Researcher: The target is the iron transporter FeoA from Pseudomonadota, possibly just one domain of it: MDMSRTVVPALDLVSLPRRQRATVAAIDWTRLAVPEARRLRELGFDEGVAVEVLHRASLGSGPIACRIGRMTVALRRAVAGAVHVAPATAE

The starting binder is a nanobody: QVQLQESGGGLVQPGGSLRLSCAASGSISSDDTVGWYRQAPGKQREPVAISLSGGRTKYAEPVKGRFTISRDNAQNKVYLQMNSLKPEDTAVYYCWLFSRARRTLSWGQGTQVTVSS

The predicted pose of the binder on its target:
Amino acid sequence: MDMSRTVVPALDLVSLPRRQRATVAAIDWTRLAVPEARRLRELGFDEGVAVEVLHRASLGSGPIACRIGRMTVALRRAVAGAVHVAPATAE
Amino acid sequence: QVQLQESGGGLVQPGGSLRLSCAASGSISSDDTVGWYRQAPGKQREPVAISLSGGRTKYAEPVKGRFTISRDNAQNKVYLQMNSLKPEDTAVYYCWLFSRARRTLSWGQGTQVTVSS
Repeated sequence: MDMSRTVVPALDLVSLPRRQRATVAAIDWTRLAVPEARRLRELGFDEGVAVEVLHRASLGSGPIACRIGRMTVALRRAVAGAVHVAPATAE
Repeated sequence: QVQLQESGGGLVQPGGSLRLSCAASGSISSDDTVGWYRQAPGKQREPVAISLSGGRTKYAEPVKGRFTISRDNAQNKVYLQMNSLKPEDTAVYYCWLFSRARRTLSWGQGTQVTVSS
């Protein structure tokens, strides 16, 4: 069986390059405490929603600022790591 | 691992219809998310349609009411029915699949759709 190089491990919001547009493909709700899951839903995170990472406060440690719809929100990295995305383009 | 291959693209006149197919080499589960992106010449790839876990669908504003995503999980296929085509729909169309069980994202190679007189 021939394996395609177009099959990759899922990308999450922590790993999404800055300013790259993406679509939320899945949210791993089981990784989130109830208040975290509720906050994500109140902020508008759901499968199929457009998202983009705008800024990281510091390398590997700080919160992630992202755009969801017309809002800019900050997420703890643990929360952002539960959000899997289909990026629009690699560059 | 799931490989994807699109087909059904081609040249069509404005107002015409095309049905794109995306064949998956492996199983598509009902809790997987599948979608279509497109890339027009000189533009970034943009979302078109998505079939969510549980069968809900969402569409980009320019295609709402004209395009319909569907899937046949028994045959491992995803479809994009494109009606009332316009020249601005000209693009390479890519299907993608997020496999929840495998935690992988698969992309197809793309199929060209050209809408021109």

Where does it sit?

Modeller: It lies across the target's strands around V7–P9, T23–A26 and H84–P87, reaching the acidic loop residues D46 and E47. Numbering is sequential along each chain, not an antibody scheme. Every structure and outcome here reflects a prediction of the interface, not a laboratory measurement.

Researcher: What does S to D at position 106 do? This CDR3 serine only grazes the target's T6 and V7.

Modeller: It is predicted to be tolerated, with no gain. The aspartate finds no lasting partner, while the binder's T104 and L105 lose contacts with the target's V7 and V8. The contacts don't explain why that costs so little. The start remains the running best.

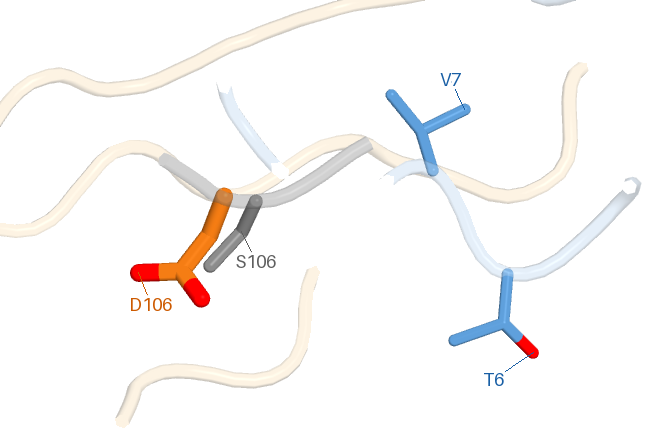
S to D at position 106 near target T6 and V7, with the old side chain gray, the new one orange and target residues blue. The close-ups each come from a single predicted structure, whose polar contacts are dashed; a bond that most other predictions lack is treated as absent in the text.

Researcher: And L to F at position 52? That CDR2 leucine rests against the target's E47.

Modeller: Predicted affinity decreases sharply. The variant cannot be placed reliably, so I can only infer that the ring needs more room than this spot offers.

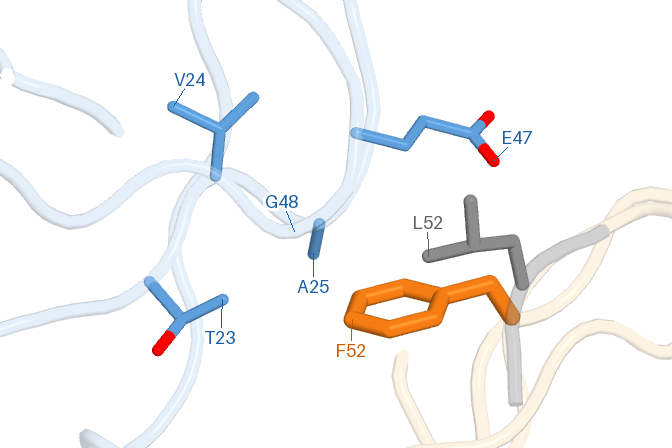
L to F at position 52, with target T23–A25, E47 and G48.

Researcher: In CDR3, L105 makes a backbone hydrogen bond with the target's V8 and touches its A86. What about L to F at position 105?

Modeller: That is a much poorer predicted binder, with no dependable arrangement. A rigid ring may fit badly where the two backbones pair.

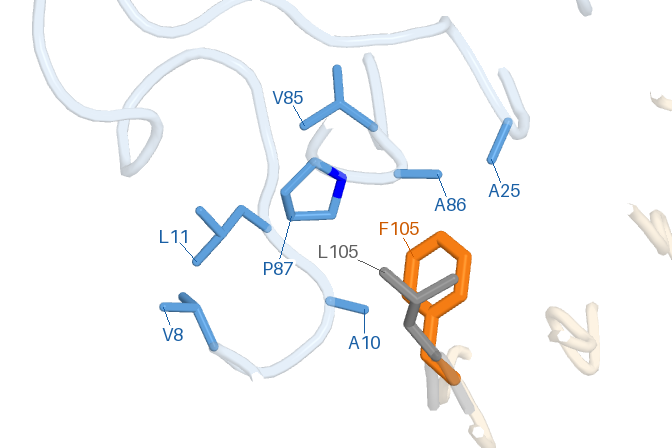
L to F at position 105, with target V8, A10, A25 and A86 among the residues drawn.

Researcher: How about R to K at position 103? This CDR3 arginine bonds backbone to backbone with the target's A10 and forms a salt bridge with its D28, close to its R31.

Modeller: The variant scores above the start and becomes the running best. Lysine keeps the backbone bond, but neither the salt bridge nor the close approach to R31 appears. Relief from repulsion between positive charges may account for the gain.

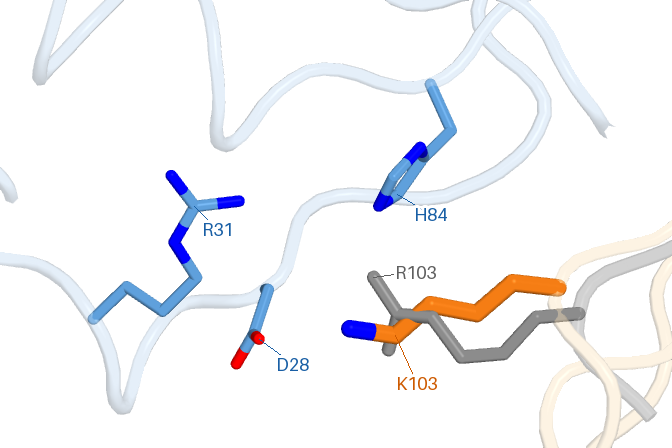
R to K at position 103, with target D28, R31 and H84.

Researcher: With K103 in place, what does L to F at position 105 do? The leucine still pairs with the target's V8 and now touches its A10 as well as A86.

Modeller: It is again predicted to be very damaging, and the placement is uncertain. The nearby lysine apparently does nothing to accommodate the ring.

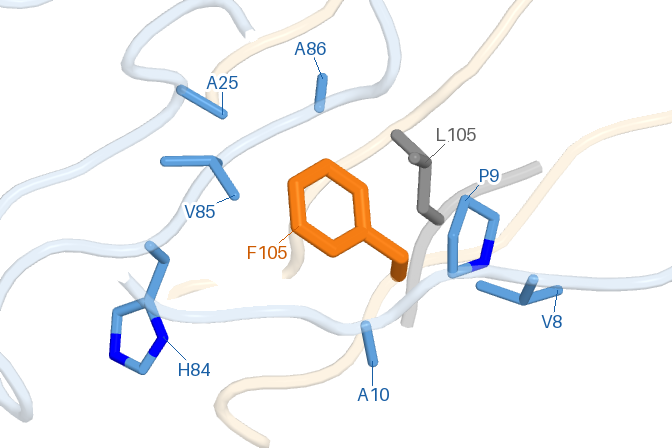
L to F at position 105, with target V8–A10, A25 and H84–A86.

Researcher: What about L to I at position 52, where the leucine leans on the target's E47?

Modeller: This scores far below the running best and yields no trustworthy complex. Isoleucine is the same size but branches next to the backbone, so shape may matter in a cramped spot.

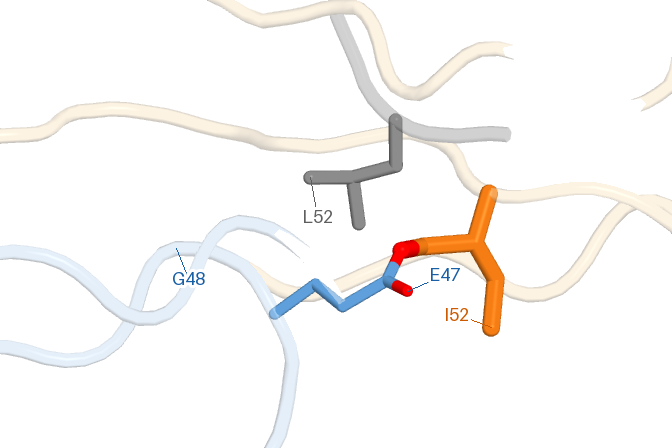
L to I at position 52, with target E47 and G48.

Researcher: Next door, S53 hydrogen-bonds to the target's E47 through both backbone and side chain. What follows from S to Y at position 53?

Modeller: Predicted affinity is essentially unchanged, and the running best keeps its serine. Tyrosine gives up those bonds and lies against E47 instead, perhaps a roughly even trade.

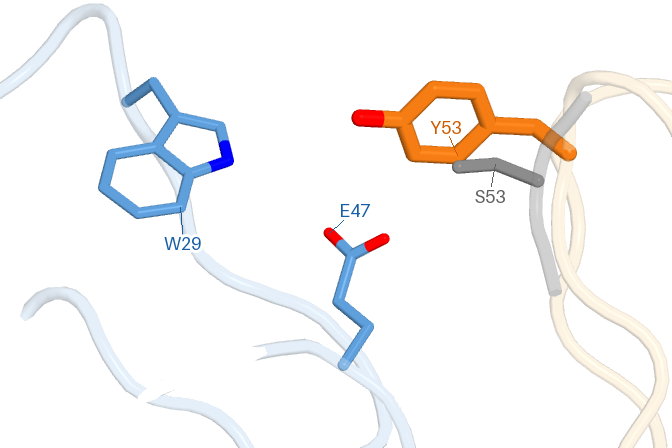
S to Y at position 53, with target W29 and E47.

Researcher: The binder's I50, also in CDR2, covers the target's G48. How does I to D at position 50 fare?

Modeller: It is predicted to destabilize the complex severely, leaving no convincing fit. It probably replaces nonpolar contact with a poorly solvated negative charge, near an already acidic target loop.

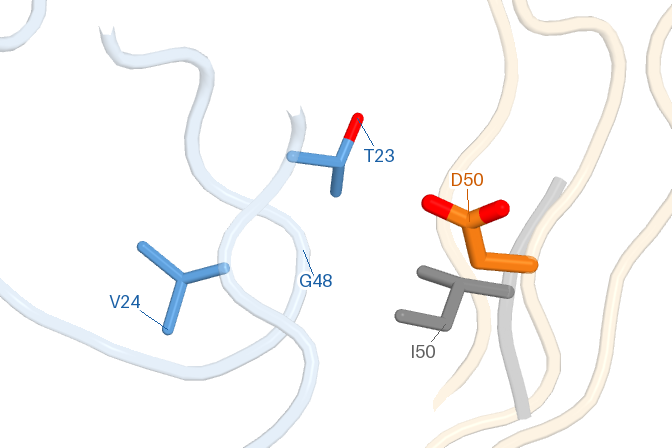
I to D at position 50, with target T23, V24 and G48.

Researcher: And I to Y at position 50, replacing that same isoleucine over G48?

Modeller: Also a far poorer predicted binder, with no reliable structure. Glycine lets a partner come very close, and tyrosine may be too large for that gap.

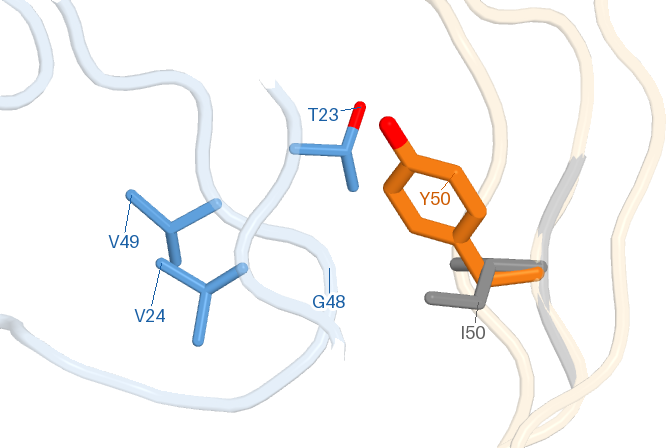
I to Y at position 50, laid onto the earlier design's pose, with target T23, V24, G48 and V49.

Researcher: What happens with L to A at position 52, the leucine that meets the target's E47?

Modeller: That mutation is predicted to be advantageous and joins K103 in the running best. Alanine still touches E47. Given the phenylalanine and isoleucine results, I infer that a small side chain lets CDR2 settle more comfortably against the target.

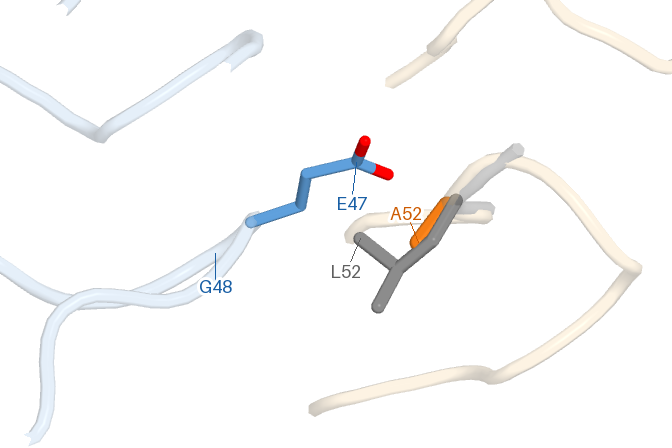
L to A at position 52, with target E47 and G48.

Researcher: F98 in CDR3 nestles among the target's A10, A25, A26 and H84. What about F to L at position 98?

Modeller: Predicted affinity drops steeply, and no binding mode is well supported. Leucine is hydrophobic too, but probably cannot cover this alanine-rich patch as a flat ring does.

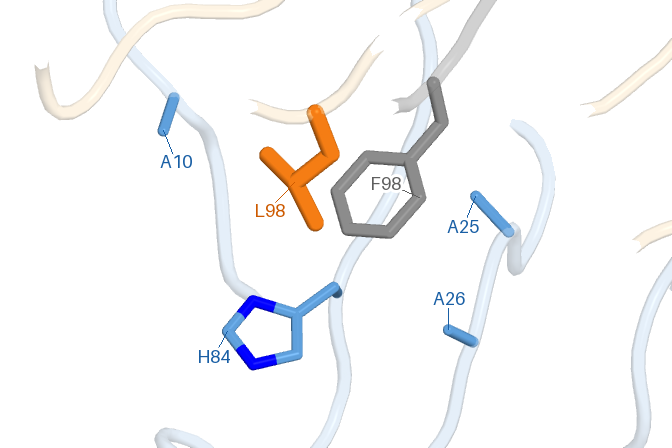
F to L at position 98, with target A10, A25, A26 and H84.

Researcher: And F to Y at position 98, on that same patch?

Modeller: This is a better predicted binder and the new running best. Tyrosine preserves the ring's contacts and adds a hydrogen bond to the target's H84, which the binder's K103 now touches too. The hydroxyl plausibly adds an anchor without disturbing the fit.

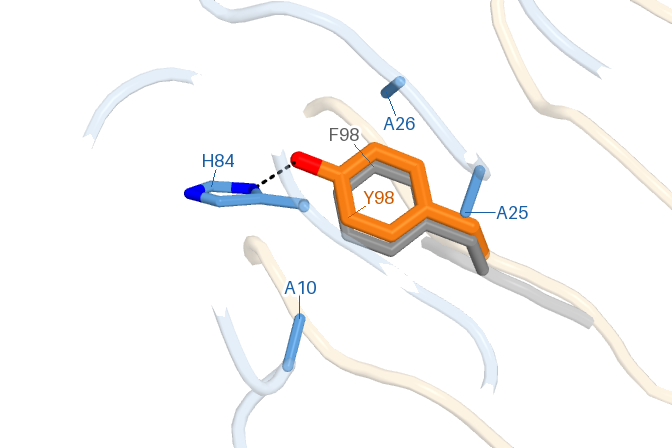
F to Y at position 98, with target A10, A25, A26 and H84.

Researcher: What does Y to K at position 98 do, given that tyrosine's packing and its bond to H84?

Modeller: It is predicted to be severely damaging, and the docking becomes uncertain. Lysine can donate hydrogen bonds, but it lacks the ring and would put a charge on a largely nonpolar surface.

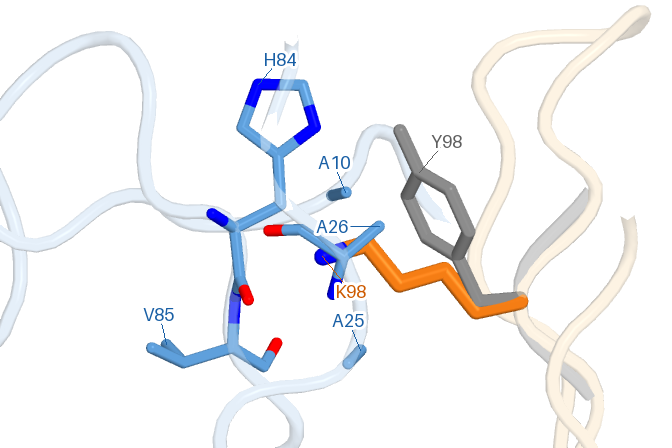
Y to K at position 98, laid onto the earlier design's pose, with target A10, A25, A26, H84 and V85.

Researcher: R56 in CDR2 forms salt bridges with the target's D46 and E47. How about R to Y at position 56?

Modeller: The variant scores far below the running best, without a credible placement. Neutral tyrosine cannot offset those carboxylates, so lost charge pairing is the likely cause.

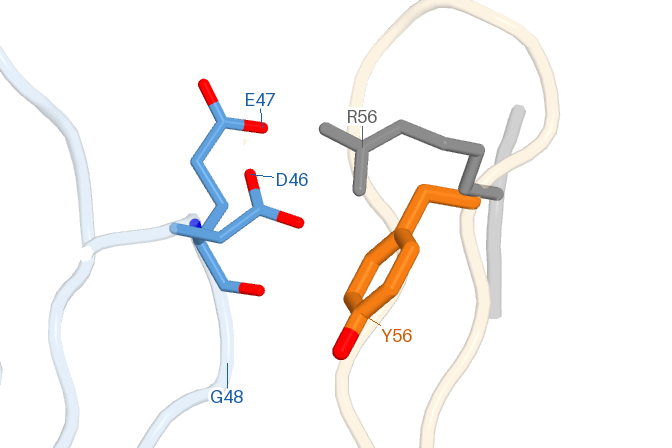
R to Y at position 56, laid onto the earlier design's pose, with target D46, E47 and G48.

Researcher: What about K to R at position 103? In the running best, the lysine has its backbone bond to the target's A10, contact with H84 and now a salt bridge to D28.

Modeller: The reversal is predicted to be tolerated, with no real difference, so lysine stays. Arginine makes the same contacts and this time shows no close approach to the target's R31. Lysine's earlier advantage seems to depend on its surroundings.

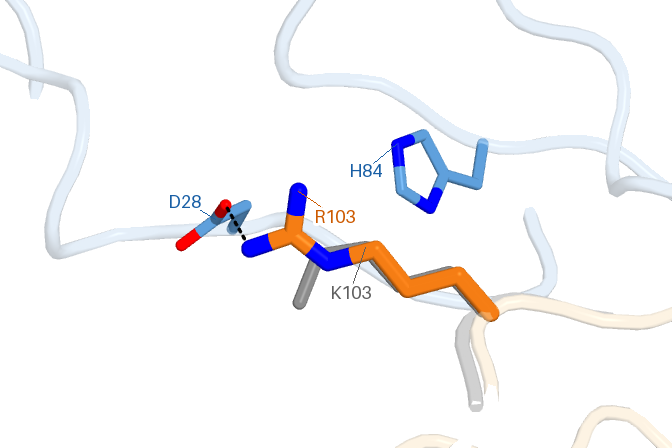
K to R at position 103, with target D28 and H84.

Researcher: And L to Y at position 105, where the leucine pairs with the target's V8 and rests on its A86?

Modeller: That is predicted to destabilize the complex greatly. Tyrosine keeps the backbone bond, touches the target's V8, A10, A25, V85 and A86, and hydrogen-bonds to the V85 backbone. Yet the binder's framework loses packing, Y37 against target T23 and Q109 against target R5. The ring may win local contacts by shifting the wider interface.

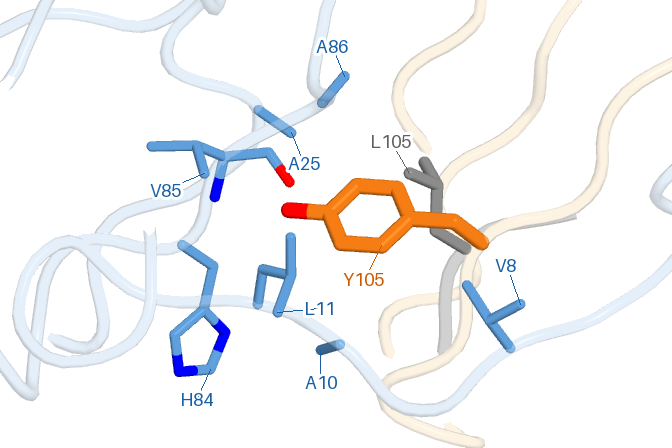
L to Y at position 105, with target V8, A10, L11, A25 and H84–A86.

Researcher: How does L to W at position 105 compare, replacing that same leucine?

Modeller: Predicted affinity decreases substantially. Tryptophan reaches the target's V8, A10 and P87, but the backbone bond to V8 is gone, as is binder Y37's packing against target T23. Excess bulk would explain all the aromatic results here.

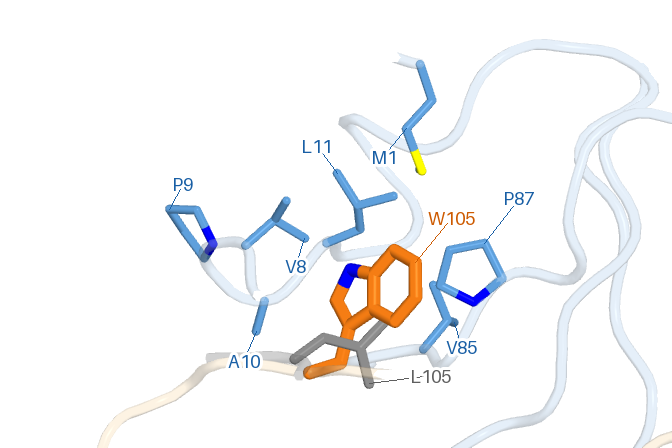
L to W at position 105, with target V8–L11, V85 and P87 among the residues drawn.

Researcher: Which design is best overall?

Modeller: The one carrying A52, Y98 and K103. It scores far above the start, and its interface is predicted with confidence: QVQLQESGGGLVQPGGSLRLSCAASGSISSDDTVGWYRQAPGKQREPVAISASGGRTKYAEPVKGRFTISRDNAQNKVYLQMNSLKPEDTAVYYCWLYSRARKTLSWGQGTQVTVSS

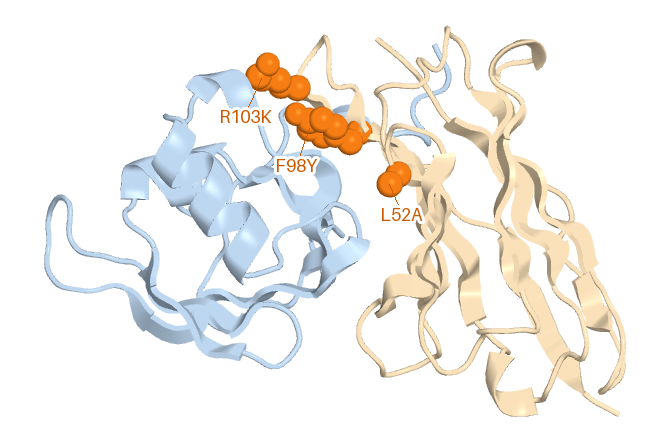
The final complex, with the target pale blue, the binder pale orange and side chains that differ from the start as orange spheres.

Researcher: So what does this target want from a binder?

Modeller: In CDR3, the predictions favor an aromatic ring at 98 over the target's alanine patch, preferably tyrosine bonding to H84. They favor leucine at 105, with its backbone paired to the target's V8. At 103, either lysine or arginine can reach the target's D28, ideally staying clear of its R31.

In CDR2, they favor isoleucine at 50 over the target's G48, a small residue at 52 and arginine at 56 facing the target's D46 and E47. The binder's Y37, K58, W96 and R100 also carry contacts, though none is varied here, while positions 53 and 106 accept the substitutions tried.

The predictions argue against aromatics at 105, bulk at 52, aspartate or tyrosine at 50, and losing the ring at 98 or the positive charge at 56.